# A minibinder against negative elongation factor A

The starting design is an 88-residue minibinder that lays its second helix across a mostly helical surface of negative elongation factor A from the sponge Geodia barretti. All structures and outcomes here are computed, with binding judged from models of the complex rather than measured.

Target sequence, possibly a single domain: MRTEGNKRQQLLIAQEMFKESQNLTREHKALILGFMAGARENPYPNREVVTIKLNDRVQEESEGKKVLIETVFEMNYKTGMWRKLQYKRPHQ

Starting binder: SDENFTPEEKKIIKKAIRMAKKMVKKVKKGPASKKLEDQGMDILILIIGILNVAPGNKKLQKLLKELIKALKKKMPGFDFDFDFSQLQ

The predicted pose of the binder on its target:
């Protein structure tokens, strides 16, 4: 029997965020702990989603081109769910 | 690492350790079920989430390993693996 897709996706996102743990600020860590505690006390009470934006990193594409990778983790306080979003921009 | 947390944050981490210990016992003793697997995965998410901010917490590292092992033994369809090479 396969692991339920929604919870399995949440496990994988949590593991992917762990790869970025060295890049977290003290403020990011406090937000993550509050979210993990299961409290619905959003530090931004008028928002359903809080984001953690990580530092951009440079990645080489084919043909030697470089891109900037922006990684954002969204914490949805209404659903209790994470999302990982990545955006590519030209490196110049 | 753990030394930089506030008393409230330390309480969150300690509660997570207690919940993880209880879940390991529940998985080992209870009959296999979708509900048990879902509950186990919720605790895995909690442990991994806290390890993001406290990666050096040895109790949580151990409990993460124990809970994954217990879930794999109890539920043959459980296919999650954590990359422990990322831990400090």
């Amino acid at each position: 029997m396969r692991t339920e897709g929604n919870k399995r996706q949440q496990l994988l996102i949590a593991q992917e965020m762990f790869k970025e743990s060295q890049n977290l600020t003290r403020e990011h860590k406090a937000l993550i702990l509050g979210f993990m505690a299961g409290a619905r006390e959003n530090p931004y009470p008028n928002r359903e989603v809080v984001t953690i934006k990580l530092n951009d990193r440079v990645q080489e594409e084919s043909e030697g081109k470089k891109v900037l990778i922006e990684t954002v983790f969204e914490m949805n306080y209404k659903t209790g769910m994470w999302r990982k979003l990545q955006y590519k921009r030209p490196h110049q | 690492s753990d030394e930089n947390f506030t008393p409230e944050e330390k309480k969150i981490i300690k509660k997570a350790i207690r919940m993880a210990k209880k879940m390991v016992k529940k998985v080992k003793k209870g009959p296999a079920s979708k509900k048990l697997e879902d509950q186990g995965m919720d605790i895995l998410i909690l442990i991994i989430g806290i390890l993001n901010v406290a990666p050096g917490n040895k109790k949580l590292q151990k409990l993460l390993k124990e809970l994954i092992k217990a879930l794999k033994k109890k539920m043959p369809g459980f296919d999650f693996d954590f990359d422990f090479s990322q831990l400090q």

Along the binder's second helix, Asp42 forms a salt bridge with target Lys7, while Met41, Leu44 and Ile45 gather around target Leu11. Further on, Asn52 hydrogen-bonds to the target backbone. The first helix adds contacts at target Leu33, and the C-terminal tail runs from target Arg8 to Phe18.

Each step mutates the parent sequence, the best binder so far. Residues belong to the binder unless identified as the target's.

## The second helix and the tail

Step 1 changes Ile50 to Leu and Asp81 to Gly, and the pair is predicted to be tolerated. Leu50, on the second helix, keeps the contact with target Met36 but loses target Leu33. Tail position 81 only grazes target Gln15 in either form. With no gain in rank, the parent sequence stays.

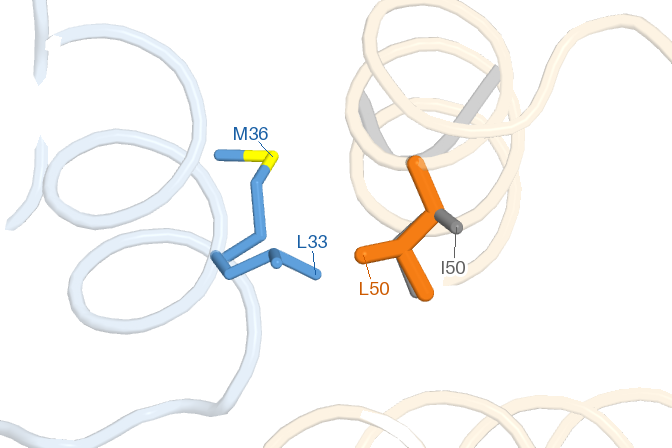
Ile50 to Leu beside target Leu33 and Met36, with the old side chain gray, the new one orange and target residues blue. These views use one predicted model apiece and draw its polar contacts as dashes; the description keeps to bonds found in a majority of the models.

With Leu44 to Ser and Gln86 to Trp, step 2 ranks far lower. The original residues rest on target Leu11 and Phe18 respectively, whereas the variant cannot be placed reliably. Lost hydrophobic surface on the helix or added bulk in the tail could be responsible.

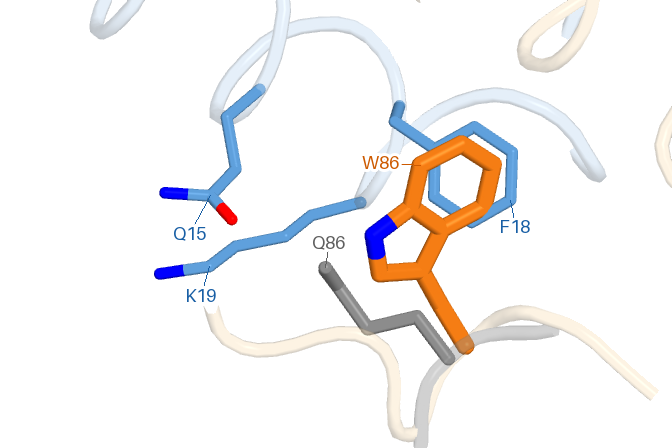
Gln86 to Trp, overlaid on the parent pose, near target Gln15, Phe18 and Lys19.

Step 3 pairs Val53 to Leu with Phe82 to Tyr, and predicted binding is much weaker. In the parent, Val53 fits against target Lys29, Ile32 and Leu33, and tail residue Phe82 against target Gln15 and Phe18. Both mutations are chemically modest, yet no dependable complex emerges, so one site or both may have little spare room.

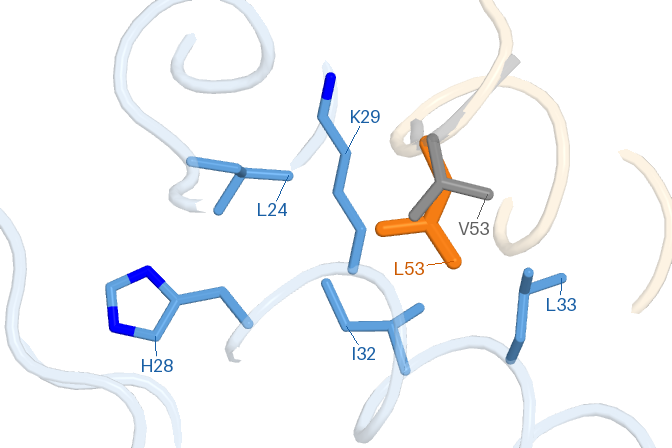
Val53 to Leu, overlaid on the parent pose, among target Lys29, Ile32 and Leu33.

Leu44 to Val and Asp79 to Gly, in step 4, are predicted to be severely damaging. Valine shortens the side chain that meets target Leu11, and glycine removes the tail's carboxylate partner for target Arg8. The variant's position is too uncertain to show which matters.

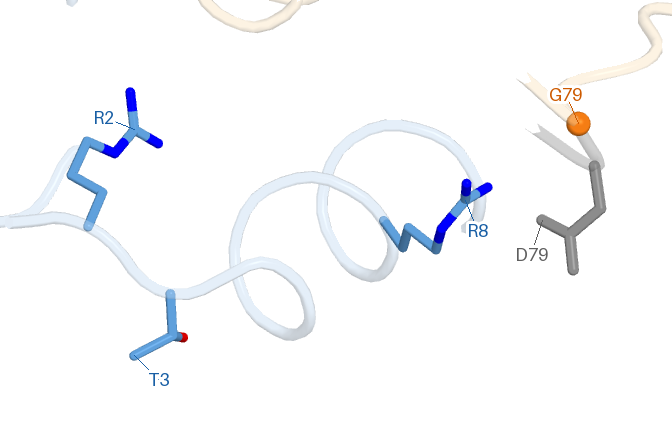
Asp79 to Gly, with target Arg2, Thr3 and Arg8.

Step 5 combines Leu46 to Ala with Phe82 to Tyr and ranks far lower, again without a credible binding mode. Alanine probably cannot cover target Met36 as Leu46 does, but the tyrosine shared with step 3 is also suspect.

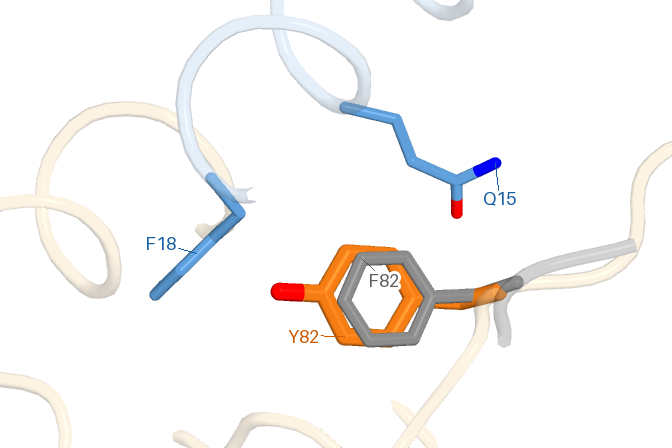
Phe82 to Tyr beside target Gln15 and Phe18.

In step 6, Ile50 to Phe and Gln86 to Leu leave predicted affinity about the same. Phe50 retains target Leu33 and Met36, while Leu86 keeps target Phe18 and adds Lys19. The extra hydrophobic surface brings no evident benefit, and the starting design remains the parent sequence.

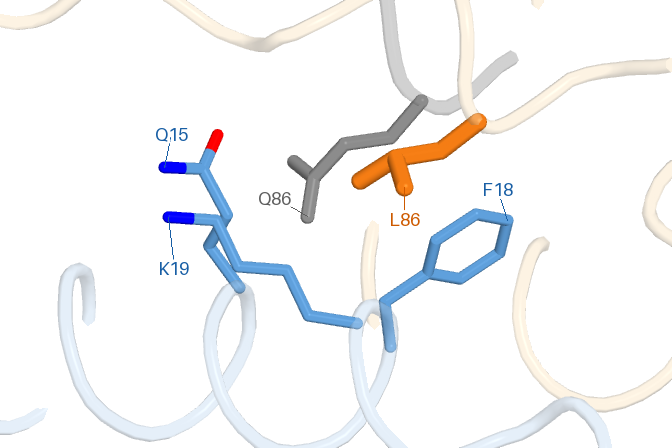
Gln86 to Leu near target Gln15, Phe18 and Lys19.

## The middle of the interface and its flanks

Step 7 changes Gly49 to Leu and Phe80 to Lys, and predicted affinity is higher. Gly49, on the second helix, scarcely reaches target Ile32 and Met36, whereas leucine meets target Ala14, Met36 and Trp82. In the tail, Lys80 gives up the phenylalanine's contacts with target Leu11 and Leu12 and finds no lasting partner. Phe82 now lies against those residues and target Arg8, whose salt bridge passes from Asp79 to Glu37. Filling a hydrophobic hollow plausibly helps, although the rearranged tail may contribute. Both mutations enter the parent sequence.

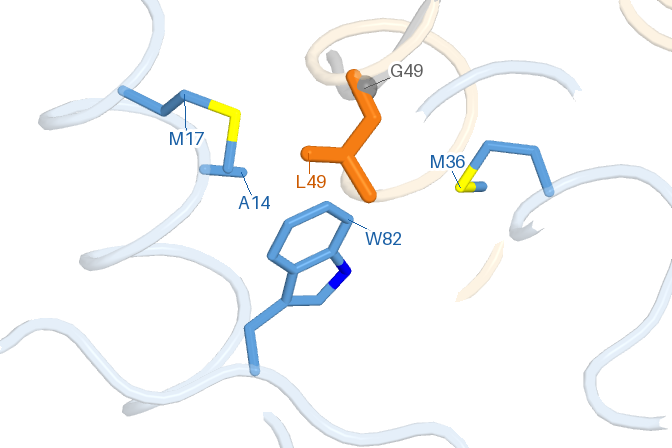
Gly49 to Leu among target Ala14, Met17, Met36 and Trp82.

Glu9 to Asp and Ile50 to Met are predicted to be tolerated in step 8, but are not retained. On the first helix, the shorter Asp9 still touches target Leu33 but loses the salt bridge to target Arg26. Met50 adds target Leu33 to the existing contact with target Met36. These changes may offset each other, or both may be minor.

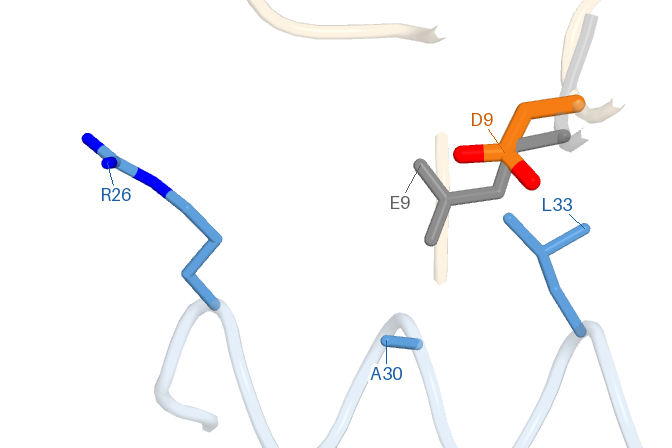
Glu9 to Asp near target Arg26, Ala30 and Leu33.

Step 9, Leu49 to Phe with Phe82 to Arg, ranks far lower and yields no trustworthy placement. The rigid ring might fit poorly where leucine sits. Alternatively, Arg82 may disrupt the tail by bringing positive charge to target Arg8 and the nonpolar Leu11 and Leu12.

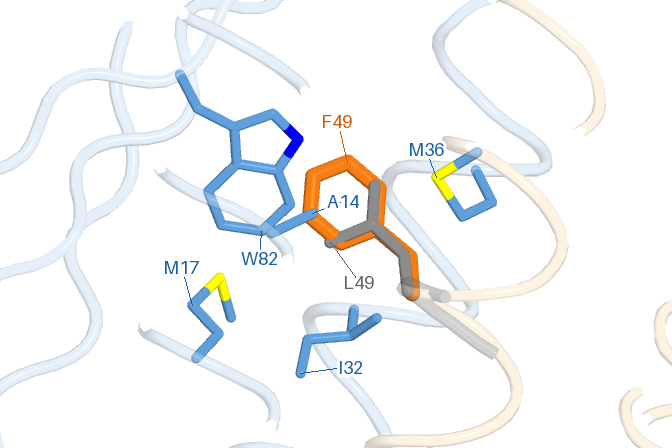
Leu49 to Phe among target Ala14, Met17, Ile32, Met36 and Trp82.

After Ile48 to Leu and Asn52 to Gln in step 10, predicted binding is weaker. Leu48 keeps target Ala14 and Gln15 and adds Phe18. The longer Gln52 reaches target Ser21, Leu24 and Ile32, but forfeits the asparagine's hydrogen bond to the backbone of target Phe18. Wider contact may be a poor exchange for a well-placed amide.

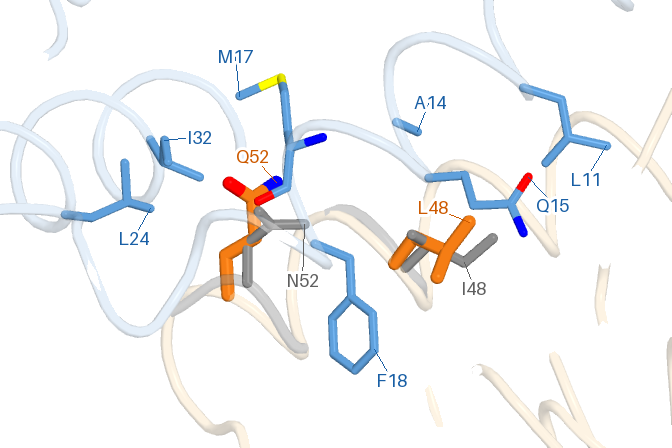
Ile48 to Leu and Asn52 to Gln, with target Ala14, Gln15, Phe18, Leu24 and Ile32.

Step 11 introduces Ile48 to Phe and Leu49 to Gln, and predicted affinity is much lower. Phe48 gains target Leu11 and Phe18, which tail residues Phe84 and Leu87 respectively lose. Gln49 trades target Trp82 for Met17. The ring may displace the tail, and burying a polar amide among nonpolar groups is likely to be costly.

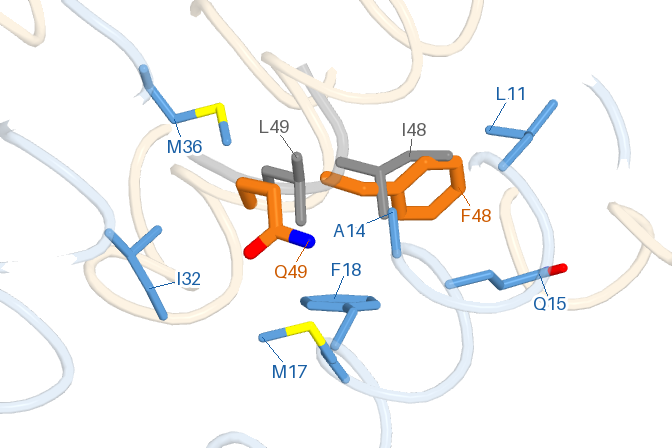
Ile48 to Phe and Leu49 to Gln, with target Leu11, Ala14, Met17, Phe18 and Met36.

Phe82 to Tyr and Leu87 to Tyr, in step 12, are predicted to be highly damaging. The parent's Leu87 lies on target Gln15 and Phe18, so both mutations put hydroxyl groups into packed parts of the tail. No reliable structure is available to explain the loss.

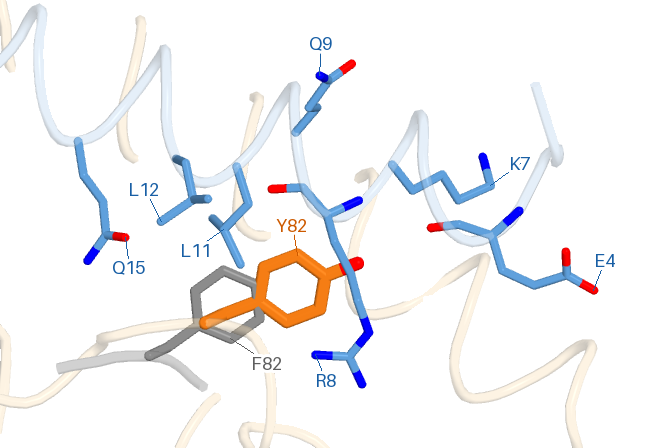
Phe82 to Tyr, overlaid on the parent pose, near target Arg8, Leu11 and Leu12.

Step 13 changes Leu49 to Val and Ile50 to Thr and ranks about level with the parent sequence, which is kept. Both positions still touch target Met36, though Val49 loses target Ala14 and Trp82. A new salt bridge from Glu3 to target Lys29 might compensate. Leucine's reach is evidently not essential to this rank.

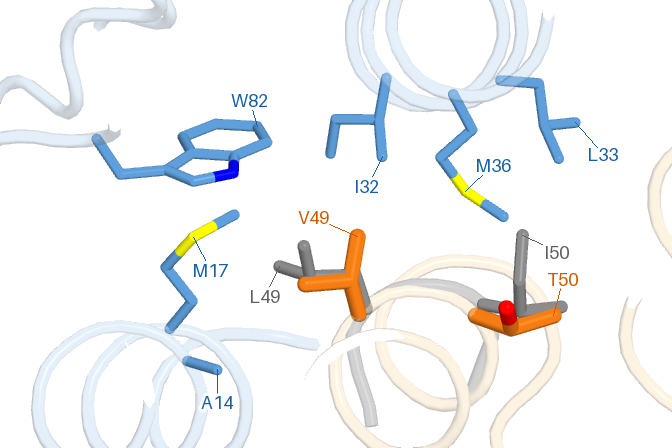
Leu49 to Val and Ile50 to Thr near target Ala14, Leu33, Met36 and Trp82.

## Polar contacts and neighboring hydrophobic sites

With Asp42 to Glu and Phe82 to Tyr in step 14, predicted binding is far weaker, and the complex is poorly defined. Glutamate keeps the charge that pairs with target Lys7 but alters its reach. Tyr82 has now accompanied large losses with four different partners, which implicates it without isolating it.

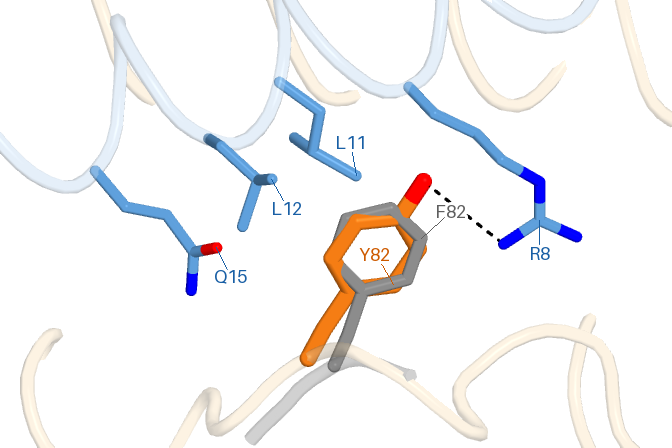
Phe82 to Tyr beside target Arg8, Leu11, Leu12 and Gln15.

Step 15, Ile12 to Ala with Asn52 to Gln, ranks lower. On the first helix, Ala12 keeps target Ala37 but loses Leu33. Gln52 again extends to target Ser21 and Leu24 without the backbone hydrogen bond. The echo of step 10 suggests that asparagine's shorter length suits this site.

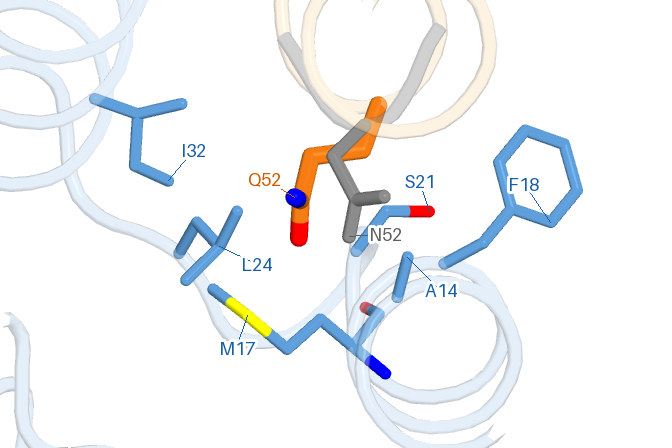
Asn52 to Gln among target Met17, Phe18, Ser21 and Leu24.

Asn4 to Glu and Val53 to Met give much lower predicted affinity in step 16, with no convincing placement. Asn4, in the N-terminal loop, has a backbone hydrogen bond with target Arg26, which a new side chain need not break. Crowding at position 53, beside target Ile32 and Leu33, would fit both this result and step 3.

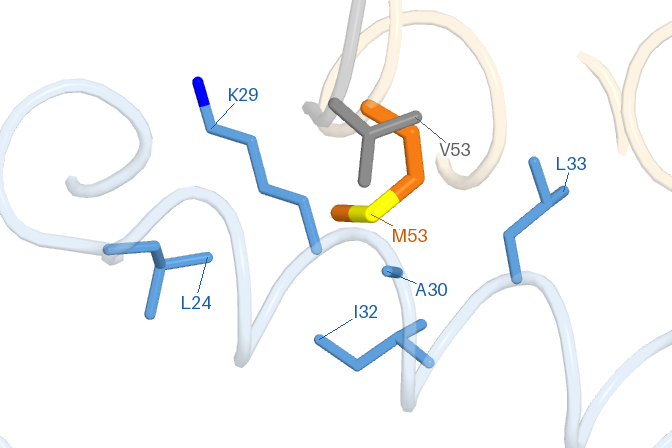
Val53 to Met near target Lys29, Ile32 and Leu33.

Step 17 changes Glu9 to Asp and Leu49 to Trp, and the pair is predicted to be advantageous. Trp49 keeps target Ala14, Met36 and Trp82 and adds target Ile13, Met17 and Ile32, although Leu51 loses target Phe18. Position 9 switches its salt bridge from target Arg26 to Arg40. The broad indole plausibly fills the hollow more completely than leucine. Asp9 brought no evident gain in step 8, but its new pairing may matter here. Both mutations are kept.

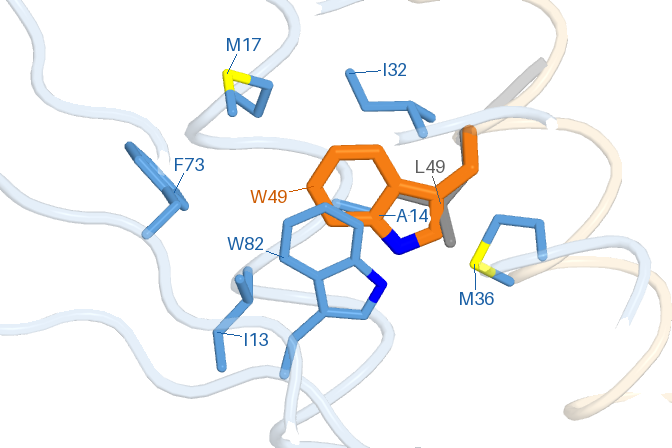
Leu49 to Trp among target Ile13, Ala14, Met17, Ile32, Met36 and Trp82.

## The interface as a whole

The best design comes from step 17 and differs from the start by Glu9 to Asp, Gly49 to Trp and Phe80 to Lys. It ranks far higher than the starting design, and its interface is predicted with moderate confidence.

Final binder: SDENFTPEDKKIIKKAIRMAKKMVKKVKKGPASKKLEDQGMDILILIIWILNVAPGNKKLQKLLKELIKALKKKMPGFDKDFDFSQLQ

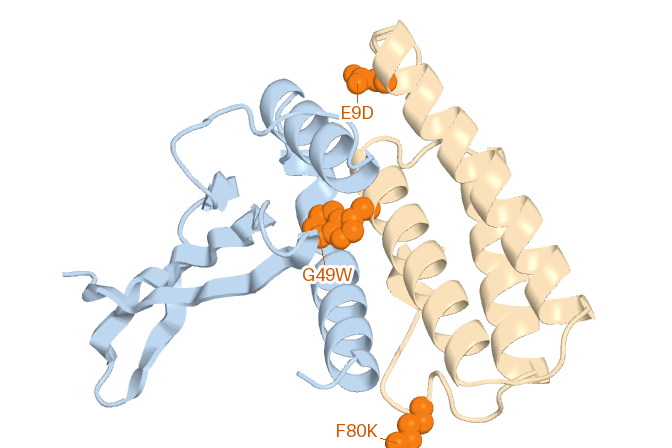
The final complex, with the target pale blue, the binder pale orange and side chains that differ from the start as orange spheres.

The predictions favor a helix that presents a hydrophobic face, including Met41, Ile45, Leu46 and Ile48, with tryptophan at position 49 between target Ala14, Met36 and Trp82. They favor retaining Asn52 for its hydrogen bonds to the target backbone, a compact Val53, and Phe82 and Leu87 along the tail. Ile12 covers target Leu33, while acidic residues at 9, 37 and 42 complement target Arg40, Arg8 and Lys7. Position 50 accepts varied side chains.

Because mutations come in pairs, the cautions are inferences. The predictions disfavor tyrosine or arginine at 82, longer side chains at 52 or 53, smaller ones at 44, and a polar residue at 49 alongside an aromatic one at 48.